# Questions for a Lysine-Rich Strand: Designing a Binder Against a GNAT Acetyltransferase

The target is a GNAT family N-acetyltransferase, or one domain of it; enzymes of this family move an acetyl group from acetyl-CoA onto a substrate. The binder is a 64-residue miniprotein.

Target sequence: MSDSEYPQMKTLETRNCILRPASLDDVEDFFDCYKNKIVVKHLPFSEHKSLEDTRKFIKSFFLNPYKKGKIGHFAIVYKRDNKVIGNMGFNNINPKALEAEIGICINPSYWGHDFATEITKRVIQYGFRELNLNKIIAITYEENQNSTKSLDLLGFKCTGKYIKKIHTGNTVKNVPCYQYELKKQ

Starting binder sequence: MIDPGQDPGVLQVLIKQFPDRINIAVFDRKGRVAERHVIPDPTDEQRANVDEIAIAFLDAYEAQ

Co-folded model of the target and the binder:
Amino acid sequence: MSDSEYPQMKTLETRNCILRPASLDDVEDFFDCYKNKIVVKHLPFSEHKSLEDTRKFIKSFFLNPYKKGKIGHFAIVYKRDNKVIGNMGFNNINPKALEAEIGICINPSYWGHDFATEITKRVIQYGFRELNLNKIIAITYEENQNSTKSLDLLGFKCTGKYIKKIHTGNTVKNVPCYQYELKKQ
Amino acid sequence: MIDPGQDPGVLQVLIKQFPDRINIAVFDRKGRVAERHVIPDPTDEQRANVDEIAIAFLDAYEAQ
């Protein structure tokens, strides 16, 4: 598993899930997730309209960073259903500061099962113990109160507010979001 | 949902509030700090309007 095509991408395990490198074989399950408007509500792209949209996403978001030797996002496999239910991993890693930003997306059909907390906890342990990070950062949107409760339970502290300037056609939207930080103990 | 980090080329500004100051950092499209601004001993009005103040810095940076 860890000695496959992308040796920097390991396989991680939780009670209910396996976190492994994504592949083009995951296209149908990722489409099932990203076809939903609520999944992309705060993201700078529209929901996926076709499997081809999802294939392009897999190549650019997962495979391209893997090919560059980066530790990026994992596919989240729910063991019971043998189904990819989303993705979790590192949006970026600053190797000089030993800091990284994490992100997660979970298929709406699988919300309400504490998967986000379980998976985030495992990735935090990986980041601190195996990557020797000093700090992990998560960015949340103001409207998503469930993610702020999970971050609080995991020990994150809100340290700041971002405002992102999003251009869509002839309009400009200023989107607030919040920076949460967890320091290595 | 935690942001999965799919925002290439997006301008943004970070606001950090402290009892004695407000720090504002403008980031370029590569995610690097381009400008730093400090509001010392901010008034209640400045704290209430911090979003507009930060957006003004971001808009001024973009116009360059």

## The site

The structures here are computed, not measured, and so is every verdict on binding, which rests on how favorable the interface looks in a predicted structure.

Two surfaces of the target matter most. One is a strand rich in lysine, including Lys161, Lys164 and Lys165. The binder's strand 1 pairs with it backbone to backbone, while acids on the binder's helix 1 reach its lysines. The other is a largely nonpolar pocket around Gly103, Ile104, Ala138 and Leu151, where the binder's first loop places Ile2. The starting design is the first baseline.

## Helix 1 and the first loop

Q: Asp59 sits on the binder's helix 1, facing a lysine. What happens with asparagine in place of Asp59?

A: The substitution is predicted to be harmless, and the baseline stays. Asp59 forms a salt bridge with the target's Lys165; Asn59 gives up the charge but still hydrogen-bonds to that lysine. The retained polar contact probably covers much of the loss.

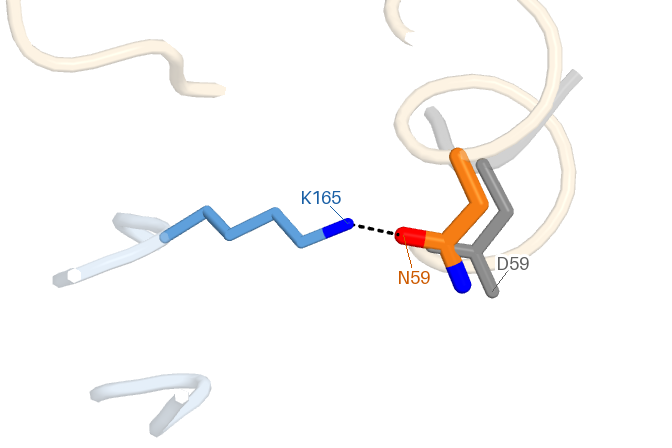
Asparagine (orange) in place of the binder's Asp59 (gray), beside the target's Lys165 (blue). Throughout, dashed lines are the polar contacts of just the one model drawn; a bond that most other predictions lack is treated as absent in the text.

Q: What if three loop residues change together: serine in place of Met1, tryptophan in place of Asp7 and glutamate in place of Val10?

A: Predicted affinity holds about level, so the baseline is unchanged. Ser1 makes only light contact where Met1 covers the target's Val39. Trp7 loses a salt bridge with Lys164 but lies against Leu43, Pro44, Phe45, Phe57 and Phe61. Glu10 forms its own salt bridge with Lys164. These gains plausibly offset the losses, though the three effects cannot be separated.

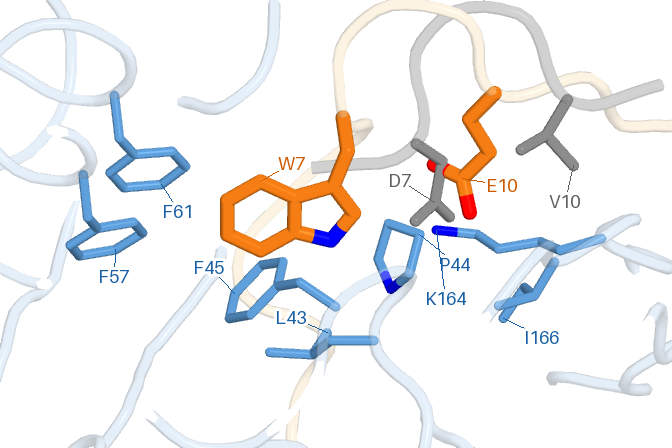
Tryptophan in place of Asp7 and glutamate in place of Val10, near the target's Phe45, Phe61 and Lys164.

Q: Next come alanine in place of Gly5 in the loop, histidine in place of Lys16 on strand 1, and leucine in place of Glu62 on helix 1. Does the interface tolerate all three?

A: No: predicted affinity falls, and none is kept. Leu62 still rests on the target's Lys165 but loses Glu62's salt bridge there and its hydrogen bond to His167. Ala5 touches little, and His16 hydrogen-bonds to the backbone of Thr159. The binder also shifts, costing Asp7 its salt bridge with Lys164. Lost charge pairing is a likely contributor, but no single substitution can be blamed.

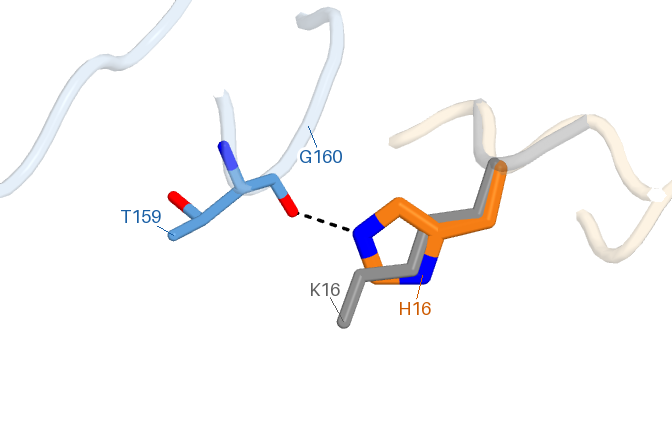
Histidine in place of Lys16, with the old binder laid onto the new pose, near the target's Thr159 and Gly160.

## Strand 1, helix 1 and the pocket

Q: Gln12 lies on strand 1, over the target's Tyr162 and Lys164. Is valine in place of Gln12 an acceptable trade?

A: It is predicted to be harmless, with no gain that would move the baseline. Val12 keeps its packing against Tyr162 and loses that against Lys164. A small nonpolar side chain suits the tyrosine's ring, which may be why so little changes.

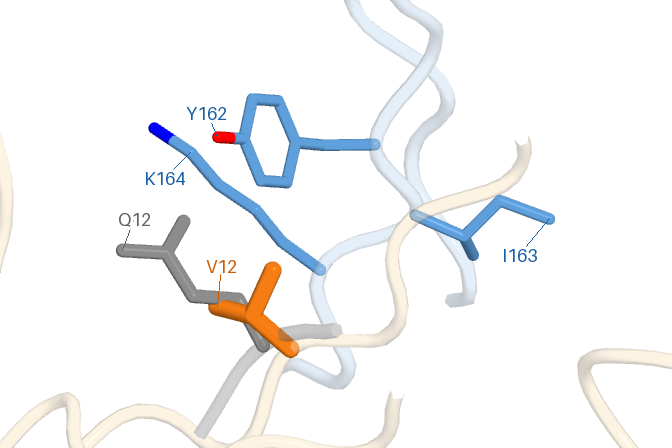
Valine in place of Gln12, near the target's Tyr162, Ile163 and Lys164.

Q: Two acids on helix 1 now go at once, with leucine in place of Asp51 and tyrosine in place of Asp59. Can nonpolar or aromatic bulk stand in for them?

A: This variant is predicted to be strongly harmful, and the baseline stands. In the baseline, Asp51 pairs with the target's Lys161 and Asp59 with Lys165. With both replaced, the prediction no longer settles on a reliable placement, so there are no new contacts to read. Losing two negative charges opposite lysines is a reasonable suspect; the pair does not show which matters more.

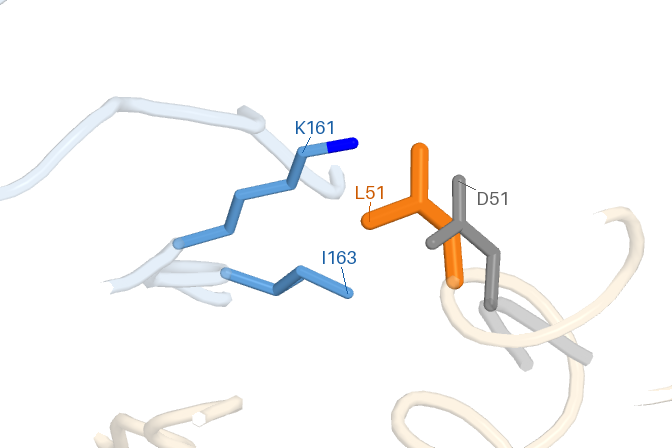
Leucine in place of Asp51, near the target's Lys161 and Ile163.

Q: What follows from glutamate in place of Ile2 in the loop, isoleucine in place of Leu14 and glutamate in place of Lys16, both on strand 1?

A: Predicted affinity falls steeply, and the baseline is retained. Ile2 fills the pocket formed by Gly103, Ile104, Ala138 and Leu151, while Leu14 covers Gly160 and Tyr162. The variant again has no dependable pose. A charged Glu2 is probably a poor match for that nonpolar pocket, though the other two substitutions may contribute.

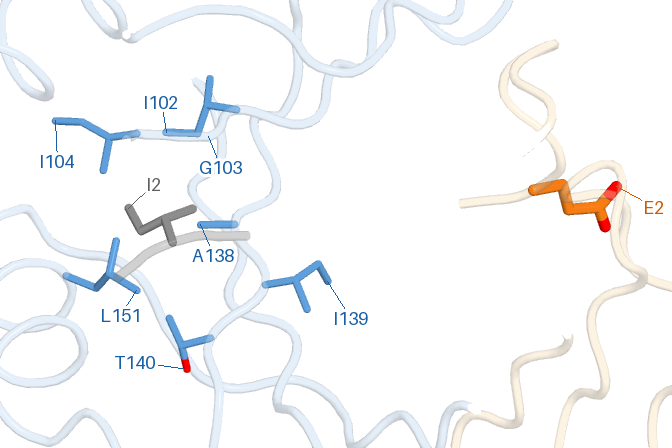
Glutamate in place of Ile2, laid onto the earlier design's pose, near the target's Ile104, Ala138 and Leu151.

Q: Back at position 12, what does asparagine in place of Gln12 do?

A: Very little: it is predicted to be harmless, and the baseline remains as it was. Asn12 still packs against the target's Tyr162 and Lys164, as Gln12 does. The shorter side chain keeps the same polar character and the same neighbors, which fits the flat result.

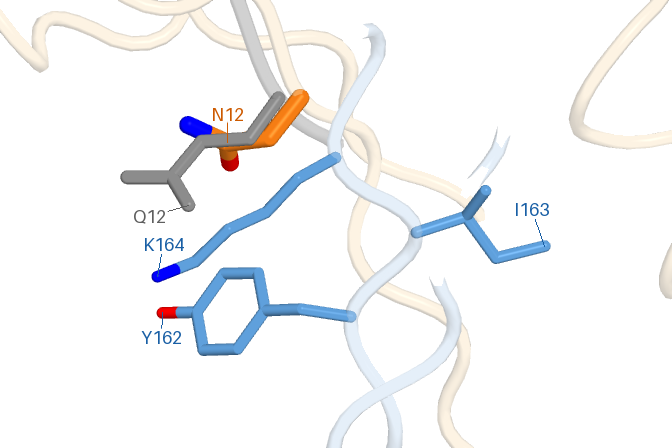
Asparagine in place of Gln12, near the target's Tyr162, Ile163 and Lys164.

## The first loop, from Met1 to Leu43's neighborhood

Q: Pro4 in the binder's loop rests on the target's Leu43 alone. Does leucine in place of Pro4 find more to hold?

A: Yes, predicted affinity rises, and Leu4 joins the baseline. It keeps Leu43 and adds Tyr34, Phe61, Gly103 and Ile104. Nearby, Gln6 gains packing against Pro44. The longer nonpolar side chain probably buries more surface among these mostly nonpolar neighbors.

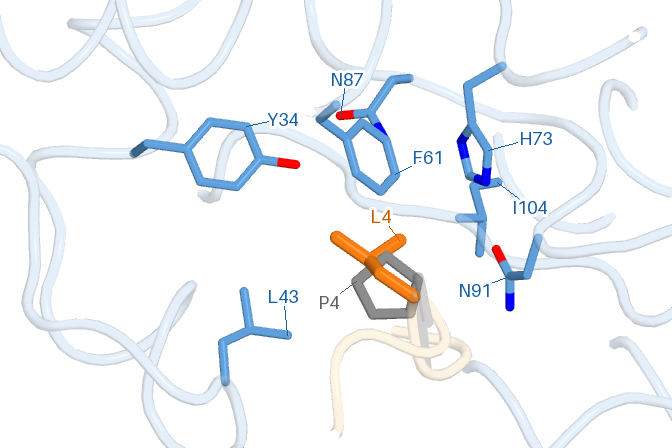
Leucine in place of Pro4, near the target's Tyr34, Leu43, Phe61 and Ile104.

Q: Leucine and isoleucine have the same atoms, differently branched. Is isoleucine in place of Leu4 equivalent?

A: It is predicted to be harmful, so Leu4 stays in the baseline. Ile4 loses all of Leu4's packing partners and only grazes the target's Glu101, Tyr141 and Lys164. The binder shifts, and Ile2 loses its packing on Gly103 and Ile104. Branching close to the backbone may fit this spot poorly, since size and polarity barely differ.

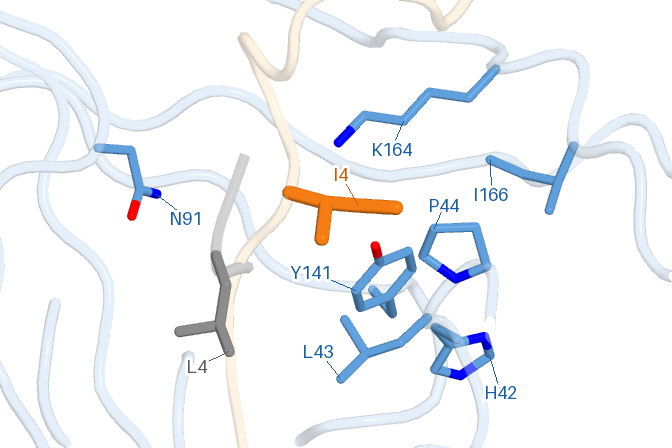
Isoleucine in place of Leu4, near the target's Leu43, Tyr141 and Lys164.

Q: What if charge enters the loop's first two positions, with glutamate in place of Met1 and arginine in place of Ile2, alongside valine in place of Lys16 on strand 1?

A: Predicted affinity drops, and the baseline holds. Glu1 and Arg2 keep no steady contact with the target, whereas Met1 covers Leu43 and Ile2 fills the pocket. The pose moves, and Asp3 loses backbone hydrogen bonds to Asn91 and Ile139. Charged side chains likely resist burial here, but Val16 changes too, so the blame is shared.

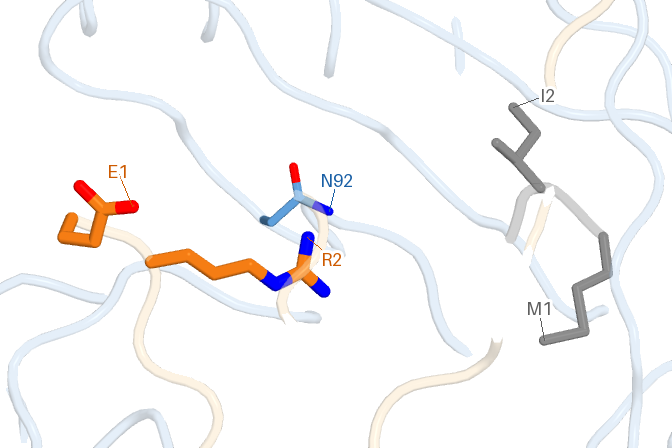
Arginine in place of Ile2 and glutamate in place of Met1, with the old binder laid onto the new pose, near the target's Asn92.

## The pocket and the facing strand

Q: Can the pocket take a ring? This variant has tyrosine in place of Ile2 and, on strand 1, lysine in place of Leu14.

A: The pair is predicted to be helpful, and both substitutions enter the baseline. Tyr2 keeps Ile2's contacts, adds packing against Ile102, Thr120 and Ser147, and hydrogen-bonds to Thr120. Lys14 still packs on Tyr162 but gives up Gly160. Tyr2's larger, mostly nonpolar surface is the likelier source of the gain, though the two are not tested apart.

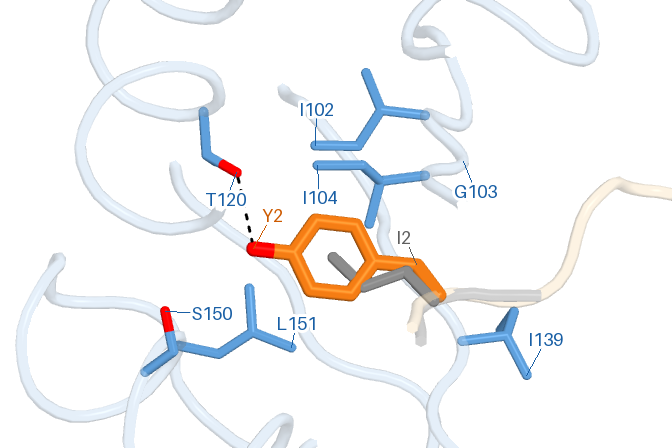
Tyrosine in place of Ile2, near the target's Ile104, Thr120 and Leu151.

Q: Three further substitutions arrive together: tyrosine in place of Gly5 and leucine in place of Gln6 in the loop, and glutamine in place of Glu62 on helix 1. Does extra loop packing pay?

A: Not here: predicted affinity falls, and the baseline is kept. Tyr5 does pack against the target's Asn91, and Leu6 reaches Leu43 and Phe45 while losing Pro44. Yet Gln62 lacks Glu62's salt bridge with Lys165, and Asp7 loses its own with Lys164. Those lost charge pairs may outweigh the added packing.

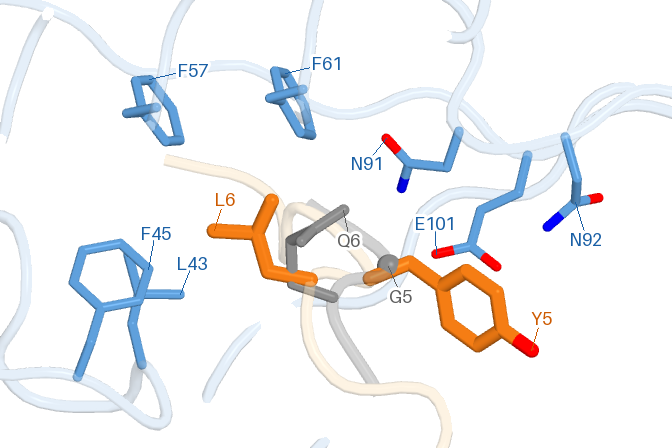
Leucine in place of Gln6 and tyrosine in place of Gly5, near the target's Leu43, Phe45, Phe61 and Asn91.

Q: Histidine also carries a ring. How does histidine in place of Tyr2 fare, together with valine in place of Leu58 on helix 1?

A: It is predicted to be severely harmful, and Tyr2 and Leu58 remain. His2 barely meets the target's Gly103, leaving the rest of the pocket and the bond to Thr120. Val58 has no steady contact, and the shifted pose costs Met1 and Asp3 backbone hydrogen bonds. Histidine's smaller, more polar ring is probably a weaker filler, though Val58 may also contribute.

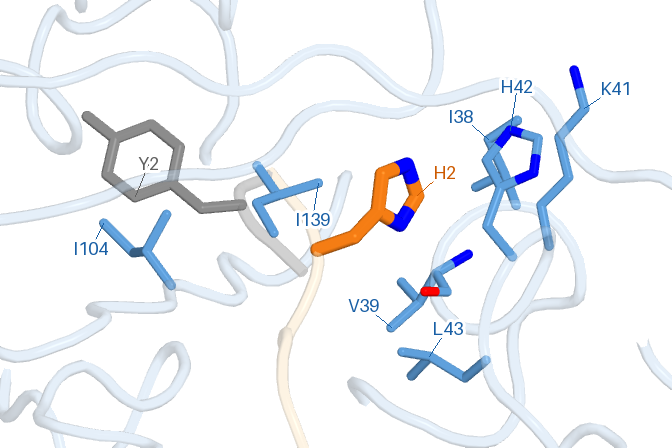
Histidine in place of Tyr2, near the target's Val39, Leu43, Ile104 and Ile139.

## Helix 1 again, and the edge at Lys164

Q: Asp51 faces the target's Lys161 but also lies near the acidic Glu142. What does glycine in place of Asp51 reveal?

A: Predicted affinity falls, so Asp51 stays. Gly51 loses the salt bridge with Lys161 and most of the contact with Ile163. It also removes the like-charge closeness to Glu142, but that relief apparently does not compensate for the lost attraction and packing.

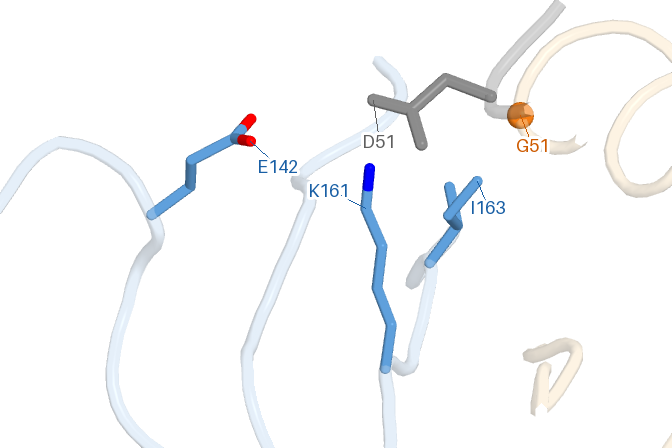
Glycine in place of Asp51, near the target's Glu142, Lys161 and Ile163.

Q: Last, asparagine replaces Asp7, lysine replaces Pro8 and valine replaces Gln12. Where does this combination land?

A: It is predicted to be helpful, and all three substitutions join the baseline. Asn7 exchanges a salt bridge with the target's Lys164 for a hydrogen bond, Lys8 touches nothing steadily, and Val12 packs on Tyr162 and Lys164. Leu58 gains packing on Lys165, but Val10, Val13 and Phe27 each lose a contact. The contacts do not clearly explain the gain, and credit cannot be divided.

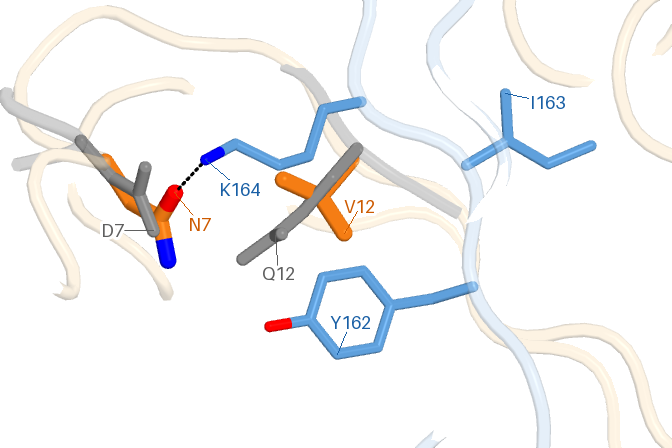
Valine in place of Gln12 and asparagine in place of Asp7, near the target's Tyr162, Ile163 and Lys164.

## The final design, and what this target wants

This last baseline is the best design overall, and its predicted affinity is far above the start's. It carries Tyr2, Leu4, Asn7, Lys8, Val12 and Lys14.

Final binder sequence: MYDLGQNKGVLVVKIKQFPDRINIAVFDRKGRVAERHVIPDPTDEQRANVDEIAIAFLDAYEAQ

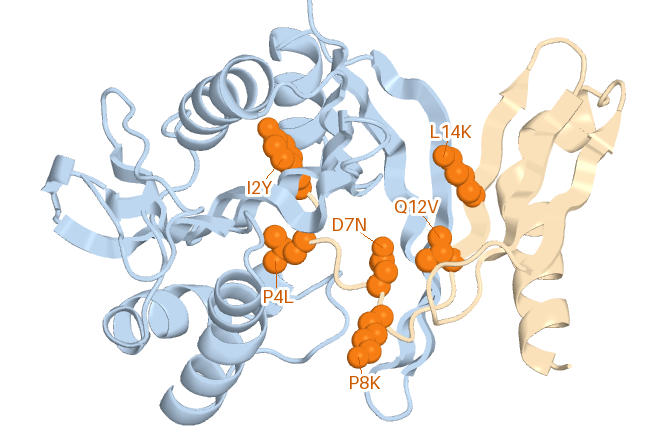
The whole final complex, with the target pale blue, the binder pale orange, and the side chains that differ from the start shown as orange spheres.

The predictions favor a binder that fills the target's pocket with its first loop and meets the lysine-rich strand with acids from helix 1. Position 2 calls for a large, mostly nonpolar side chain: tyrosine looks best, isoleucine serves, and glutamate, arginine and histidine all appear in harmful variants, though never alone. Position 4 wants leucine; proline reaches less, and isoleucine, tested alone, loses ground.

On helix 1, aspartate at position 51 is worth keeping opposite Lys161, since glycine alone is harmful. Position 59 accepts asparagine in place of aspartate, but tyrosine there is suspect, having been tried only alongside Leu51. Glutamate at position 62 looks valuable opposite Lys165, because leucine and glutamine both occur in harmful groups, again without isolation.

Position 12 is forgiving: glutamine, asparagine and valine all work against Tyr162 and Lys164. Position 7 does not insist on a negative charge, and position 14 tolerates lysine in a helpful pair. Positions 5 and 16 remain unresolved, as their substitutions come only in mixed, harmful groups. Above all, the predictions advise against putting charge into the pocket, stripping the acids that face the lysines, or assuming that more contacts alone mean a better binder.